Design review of a minibinder against an Apple domain-containing protein from Rotaria sp. Silwood2

Target sequence: MIMSSMIDVEFRCPNASCYPLAKISVSRLLYCQTACLAQERCRTINFHQSNNLCELFAEVPDNNDTILANTGTVLMTIIDGTRVPFD

Starting binder sequence: QSIKLSKKFKKILSKILKKFIRKIIKNSLKKEGYSDKEIEKIVNKRSKRIVKETIRMIESGQMPPHI

Computed backbone of the complex, before any changes:
Amino acid sequence: MIMSSMIDVEFRCPNASCYPLAKISVSRLLYCQTACLAQERCRTINFHQSNNLCELFAEVPDNNDTILANTGTVLMTIIDGTRVPFD
Amino acid sequence: QSIKLSKKFKKILSKILKKFIRKIIKNSLKKEGYSDKEIEKIVNKRSKRIVKETIRMIESGQMPPHI
């Protein structure tokens, strides 16, 4: 499974029906990535370095309106077709 | 192009990842209403697979380690 990353931006839900699958506190980006791998529906994460906040989403960025500038935040998304399905 | 982690480091990393991954999966399954017995079976199976996949991705350079 391959994830792409963008630095100093965050994913913003495009509508009210989009909301985080989970918000967790983790000390490292690696744990935020791993949490996404552990959840079959997860496609995108925001990791906020300033407060160690990891947000998980079931949707991917699909236009400029879903990607916002946010210094100190890392956006990562799963490259579609590279996720190994659960049994 | 791939990064080879030492055997000792992989063992330590696997232990840390396993503990974290088990917690994430357990919390998710509790929210879905699974029983404790069902949760333990699912967690054991999935955590082993995810730990292996995570380490493989780190070594292959497919998962950035840090900012």
């Amino acid at each position: 499974m391959i994830m792409s990353s963008m630095i100093d931006v965050e994913f913003r839900c495009p509508n009210a029906s989009c909301y985080p699958l989970a918000k967790i506190s983790v000390s490292r980006l690696l744990y935020c990535q791993t949490a996404c791998l552990a959840q079959e529906r997860c496609r995108t994460i925001n990791f906020h370095q300033s407060n160690n906040l990891c947000e998980l989403f079931a949707e991917v960025p699909d236009n400029n309106d879903t990607i916002l500038a946010n210094t100190g935040t890392v956006l990562m998304t799963i490259i579609d077709g590279t996720r190994v399905p659960f049994d | 192009q791939s990064i080879k982690l030492s055997k000792k480091f992989k063992k330590i990393l696997s232990k840390i990842l396993k503990k974290f991954i088990r917690k994430i999966i357990k919390n998710s399954l509790k929210k879905e209403g699974y029983s404790d017995k069902e949760i333990e079976k699912i967690v054991n199976k999935r955590s082993k697979r995810i730990v292996k996949e995570t380490i493989r991705m780190i070594e292959s350079g497919q998962m950035p380690p840090h900012i």

All structures and all effects on binding were computed rather than measured.

1. The first design changed binder Phe20 to Val, Ile24 to Leu and Met57 to Gln. The starting binder, the initial baseline, could not be placed reliably on the target, so its contacts were unknown. Predicted binding deteriorated. The variant was also unplaced, leaving no structural explanation.

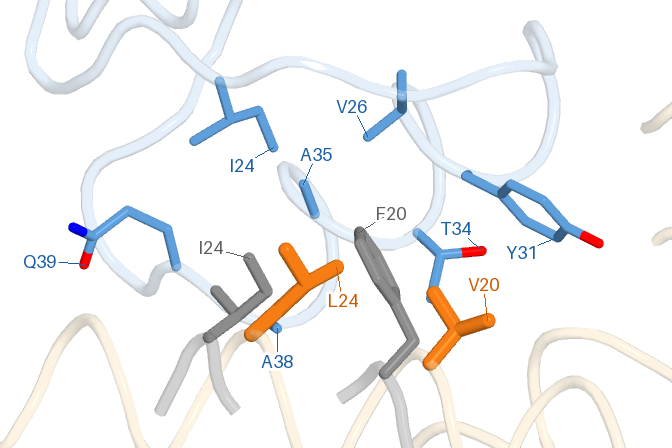
Binder Phe20 to Val and Ile24 to Leu (old side chains gray, new orange), with target Val26, Tyr31, Thr34 and Ala35 (blue). Here and below, any dashes link polar atoms that lie close in one sampled model; the text follows the consensus of the predictions, so the two can differ.

2. Binder Arg46 in helix 2 was changed to Met, and in the following loop Gln62 to Leu and Pro65 to Lys. The modelled hold on the target was looser than the baseline's. Again, no trustworthy contacts showed why.

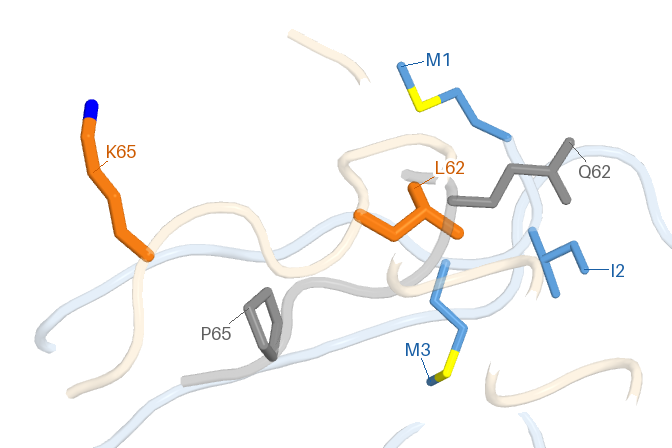
Binder Gln62 to Leu and Pro65 to Lys, with target Met1, Ile2 and Met3.

3. Binder Met63, a loop residue with no known partners, was changed to Thr. This looked like a far better binder in the prediction and became the baseline. The complex was now well defined, with Thr63 lying against target Leu30 and Gln33 and hydrogen bonding to the latter. A short polar side chain probably anchored the loop better than flexible methionine.

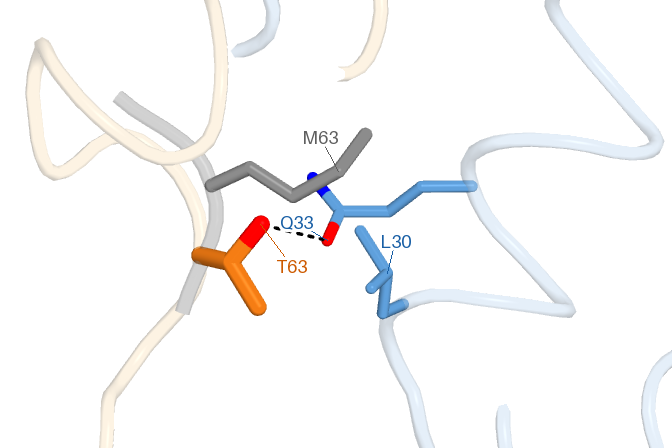
Binder Met63 to Thr, with target Leu30 and Gln33 and the old binder superimposed on the new pose.

4. Binder Arg49 in helix 2, which touched target Val84 and hydrogen bonded to the backbone of Val84 and Pro85, was changed to Glu. This lowered predicted affinity. Glu49 only grazed target Phe86, and binder Lys45 lost its salt bridge to target Asp87. Glutamate cannot donate hydrogen bonds to backbone carbonyls, which likely contributed.

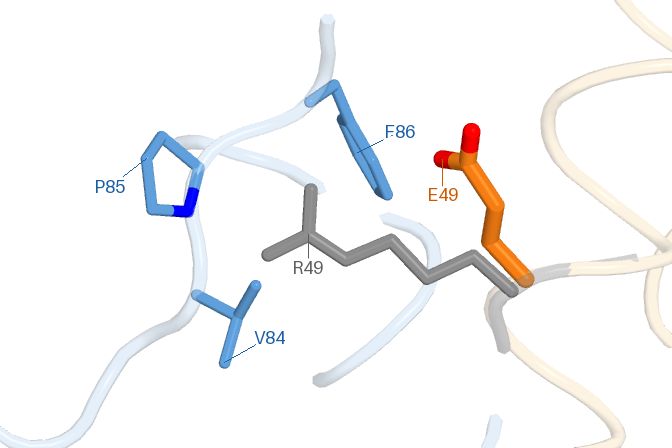
Binder Arg49 to Glu, with target Val84, Pro85 and Phe86.

5. Binder Pro64, a loop residue resting on target Leu29, was changed to Ser. The mutant was expected to bind about as well as the baseline and was not kept. Ser64 brushed target Leu30, while binder Ile67 left target Leu29, Phe47 and Gln49, suggesting that these tail contacts were dispensable.

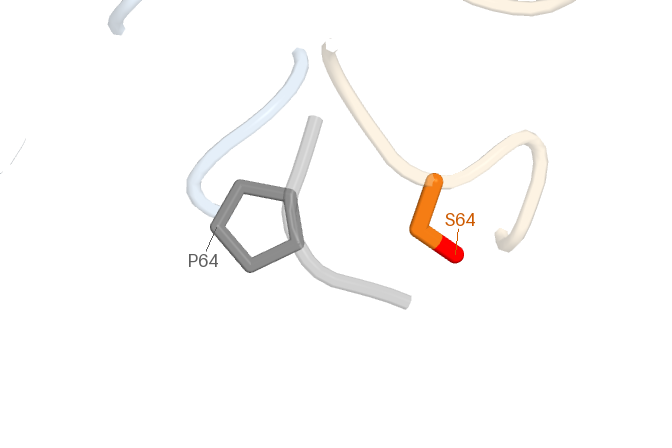
Binder Pro64 to Ser, with no target residue near enough to draw.

6. Binder Met57 in helix 2 was changed to Leu and Ile67 to Val. Met57 had touched target Gln33 and Leu37, and Ile67 target Leu29, Phe47 and Gln49. Computed binding deteriorated. Leu57 met target Ile2, Met3 and Gln33, and binder Gln62 gained hydrogen bonds, but Val67 kept only faint contact with target Gln49. The shorter valine might have been responsible, although design 5 had tolerated losing those tail contacts.

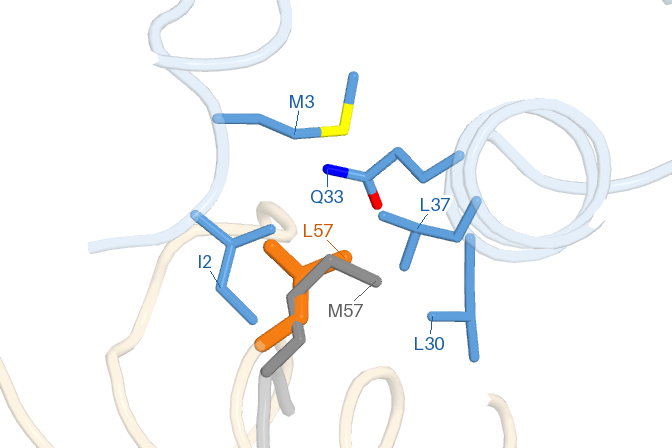
Binder Met57 to Leu, with target Ile2, Met3, Gln33 and Leu37.

7. Binder Met57 was changed to Lys and Gln62 to Arg. Met57 had lain against target Gln33 and Leu37, while Gln62 had touched target Ile2 and hydrogen bonded to the Met3 backbone. The predicted hold was far looser. No reliable complex emerged, perhaps because two added positive charges suited this largely nonpolar patch poorly.

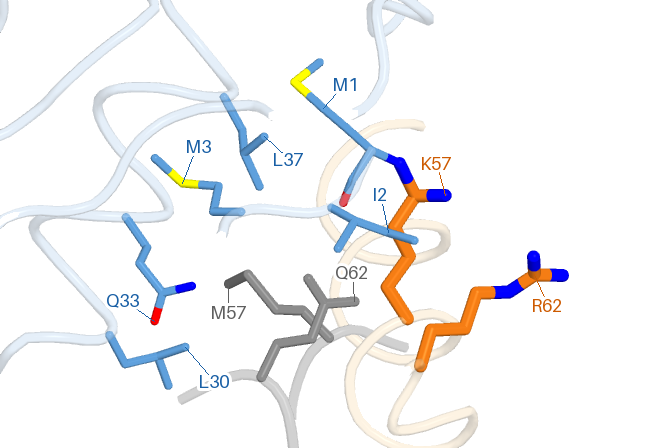
Binder Met57 to Lys and Gln62 to Arg, with target Ile2, Met3, Gln33 and Leu37.

8. Binder Lys31 in helix 1, which had no consistent target contact, was changed to Glu. The modelled binder looked neither better nor worse, and the baseline stayed. Glu31 likewise found no partner, which probably explained the tolerance of either charge, though the binder's Gln62 backbone gained a hydrogen bond to target Gln33.

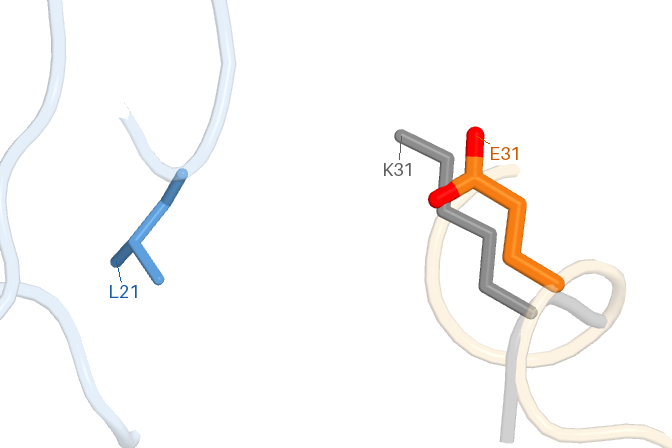
Binder Lys31 to Glu, with target Leu21.

9. In helix 1, binder Phe20 was changed to Ala and Ile21 to Val. Phe20 had nestled among target Val26, Tyr31, Thr34 and Ala35, and Ile21 against Thr34. Predicted affinity fell sharply, and the binder's placement became uncertain. Removing the broadly packed ring was the likelier cause, but neither change was tried alone.

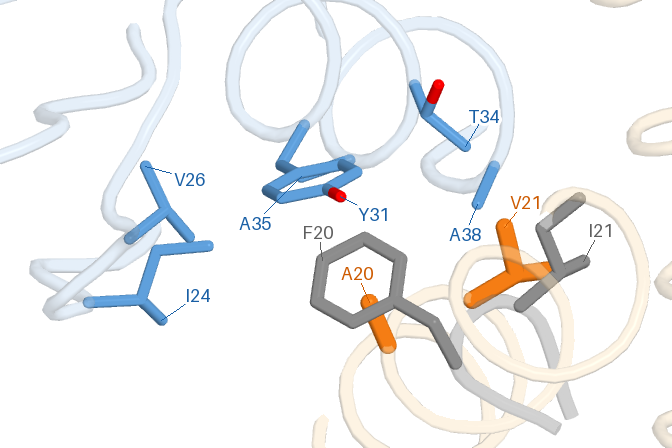
Binder Phe20 to Ala and Ile21 to Val, with target Val26, Tyr31, Thr34 and Ala35.

10. Binder Arg46, which leaned on target Phe86, was changed to Val. The mutant was expected to bind far less avidly, and it had no dependable pose. Valine probably lacked the reach and charge for a region flanked by target Glu40 and Asp87, and it is also less favorable in helices.

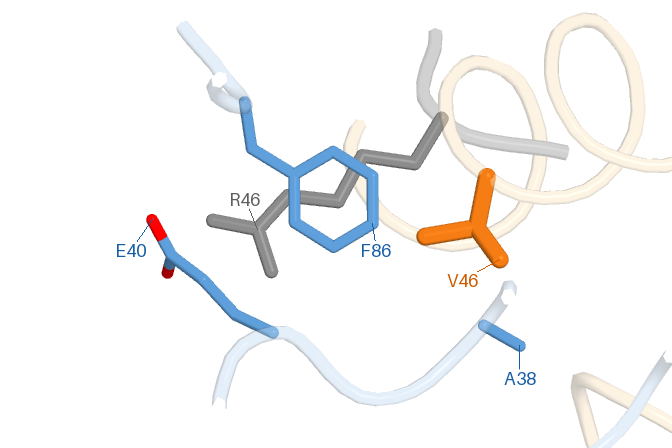
Binder Arg46 to Val, superimposed on the earlier pose, with target Ala38, Glu40 and Phe86.

11. Binder Ile24 was changed to Phe, Ile58 to Val and Thr63 to His. On the target, the first had touched Ala35 and Gln39, the second Leu30, and the third Leu30 and Gln33. Predicted binding remained comparable, and the baseline stood. Phe24 met target Ile24, Ala35 and Ala38, Val58 stayed on Leu30, and His63 preserved the hydrogen bond to Gln33. The replacements apparently did much the same jobs.

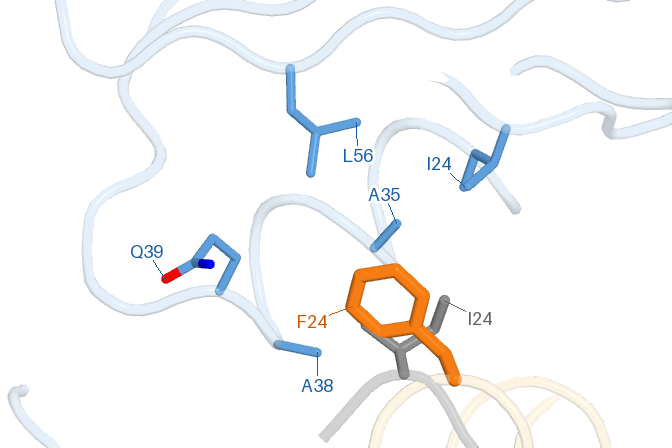
Binder Ile24 to Phe, with target Ile24, Ala35, Ala38 and Gln39.

12. Binder Ile50 in helix 2, seated against target Leu37, Ala38 and Phe86, was changed to Ala. The computed hold was looser. Ala50 reached only target Ala38, and binder Lys45 and Thr63 lost their salt bridge and hydrogen bond, respectively. Alanine was probably too small to fill this hydrophobic site.

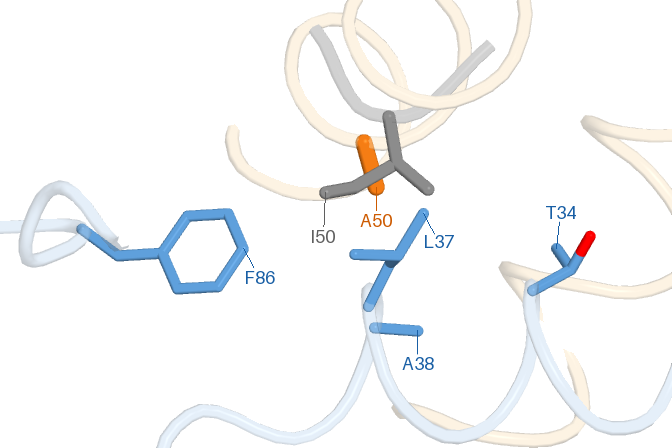
Binder Ile50 to Ala, with target Leu37, Ala38 and Phe86.

13. Binder Arg49 was changed to Phe, Gln62 to Tyr and Ile67 to Asn. Arg49 had hydrogen bonded to the target backbone at Val84 and Pro85, Gln62 had done so at Met3, and Ile67 had touched target Leu29, Phe47 and Gln49. The prediction indicated a far worse binder, with no settled placement. Disrupted backbone bonds were a plausible cause, though the changes could not be separated.

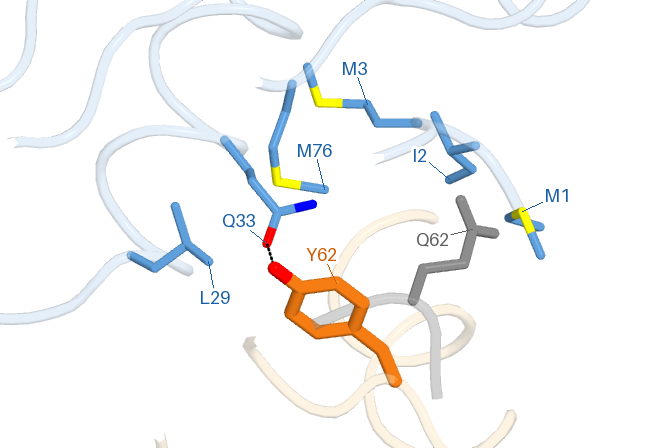
Binder Gln62 to Tyr, with target Met1, Ile2, Met3 and Gln33.

14. Binder Ser28 in helix 1 was changed to Phe and Met57 to Leu. Ser28 had scarcely reached target Gln39, while Met57 had contacted target Gln33 and Leu37. The pair raised predicted affinity and was carried forward. Phe28 covered target Ala22, Ala38 and Gln39, Leu57 met target Met3 and Gln33, and binder Thr54 gained a hydrogen bond to target Thr34. The ring's added surface may have helped, but Leu57, also present in design 6, was never tried alone.

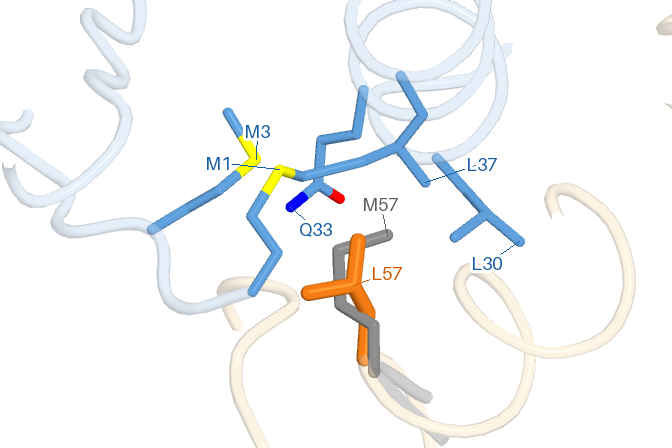
Binder Met57 to Leu, with target Met3, Gln33 and Leu37.

15. Binder Ile58 was changed to Val, Ser60 to Gln and His66 to Asn. In helix 2, Ile58 had touched target Leu30 and Ser60 nothing consistently, while His66 in the tail had skimmed target Ile7. Modelled binding improved, making this the baseline. Val58 remained on target Leu30, Gln60 just reached target Met1, and Asn66 had no lasting partner. These contacts did not explain the gain.

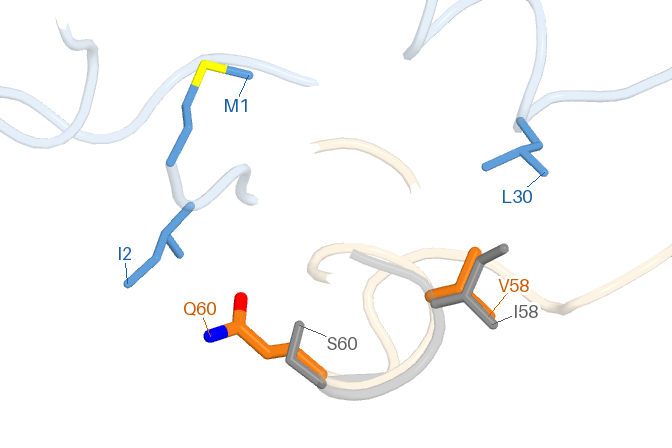
Binder Ile58 to Val and Ser60 to Gln, with target Met1, Ile2 and Leu30.

16. In helix 2, binder Arg46 was changed to Asp, Glu53 to Pro and Arg56 to Leu. Arg46 had touched target Phe86 and formed a salt bridge with Asp87, while the other two had grazed target Leu37 and Met1, respectively. The predicted hold was far looser, and the complex was no longer well defined. Aspartate may have repelled the target's acidic residues, and proline may have broken the helix.

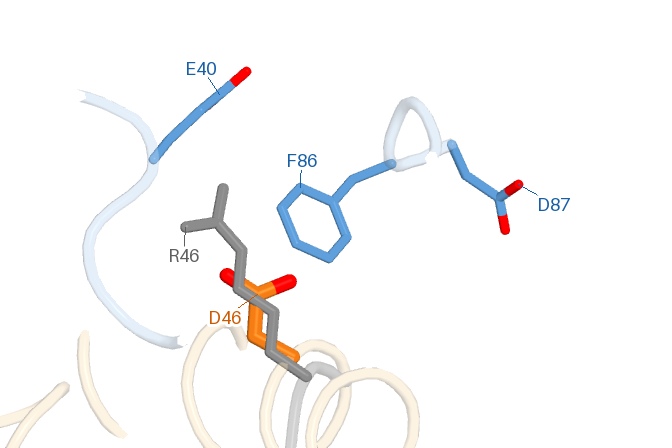
Binder Arg46 to Asp, with target Glu40, Phe86 and Asp87.

17. Binder Glu53, in marginal contact with target Leu37, was changed to Leu, and Thr54, resting on target Leu30, to Ala. This looked like a better binder in the model, and both changes were kept. Leu53 lay against target Leu37 and Thr82, while Ala54 lightly touched target Leu30, Thr34 and Leu37. Binder Ile50 traded target Phe86 for Leu37, and binder Arg49 bonded to the target backbone at Thr82 instead of Pro85. More nonpolar surroundings for target Leu37 probably helped, though neither change was isolated.

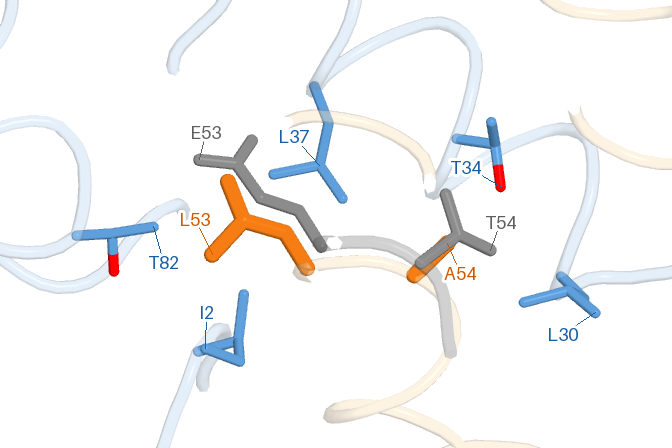
Binder Glu53 to Leu and Thr54 to Ala, with target Leu30, Thr34, Leu37 and Thr82.

Design 17 was the best overall, with a confidently modelled interface and far better predicted binding than the start. It carried Ser28 to Phe, Glu53 to Leu, Thr54 to Ala, Met57 to Leu, Ile58 to Val, Ser60 to Gln, Met63 to Thr and His66 to Asn.

Final binder sequence: QSIKLSKKFKKILSKILKKFIRKIIKNFLKKEGYSDKEIEKIVNKRSKRIVKLAIRLVEQGQTPPNI

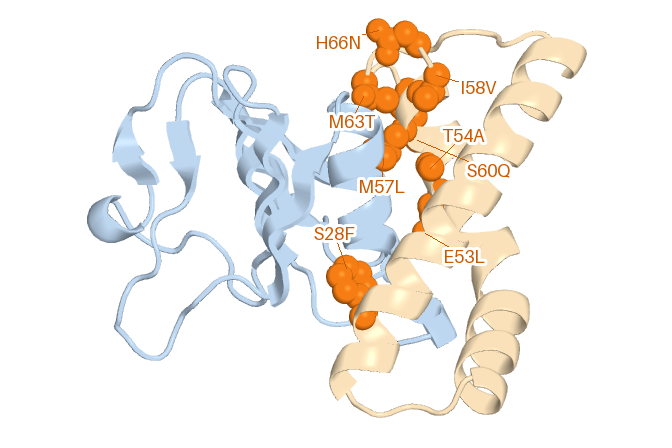
The final complex, with the target pale blue, the binder pale orange and side chains differing from the start as orange spheres.

The predictions favored hydrophobic side chains from both binder helices covering the target helix from Leu30 to Ala38. Helix 1 supplied aromatic Phe20 and Phe28 among aliphatic residues at 16, 17, 21, 24 and 25, and helix 2 supplied Ile50, Leu53, Leu57 and Val58. Polar anchors flanked this core. At one end, binder Arg46 paired with target Glu40 and binder Arg49 bonded to the target backbone. At the other, binder Gln62 bonded to the backbone of target Ile2 and Met3, and position 63 favored a hydrogen-bonding partner for target Gln33, such as Thr.

The predictions argued against shrinking binder Arg46 or Ile50 and against reversing the charge at 49. With less certainty, because these changes came in combinations, they also disfavored small residues at 20, positive charges at 57 and 62, and proline within helix 2.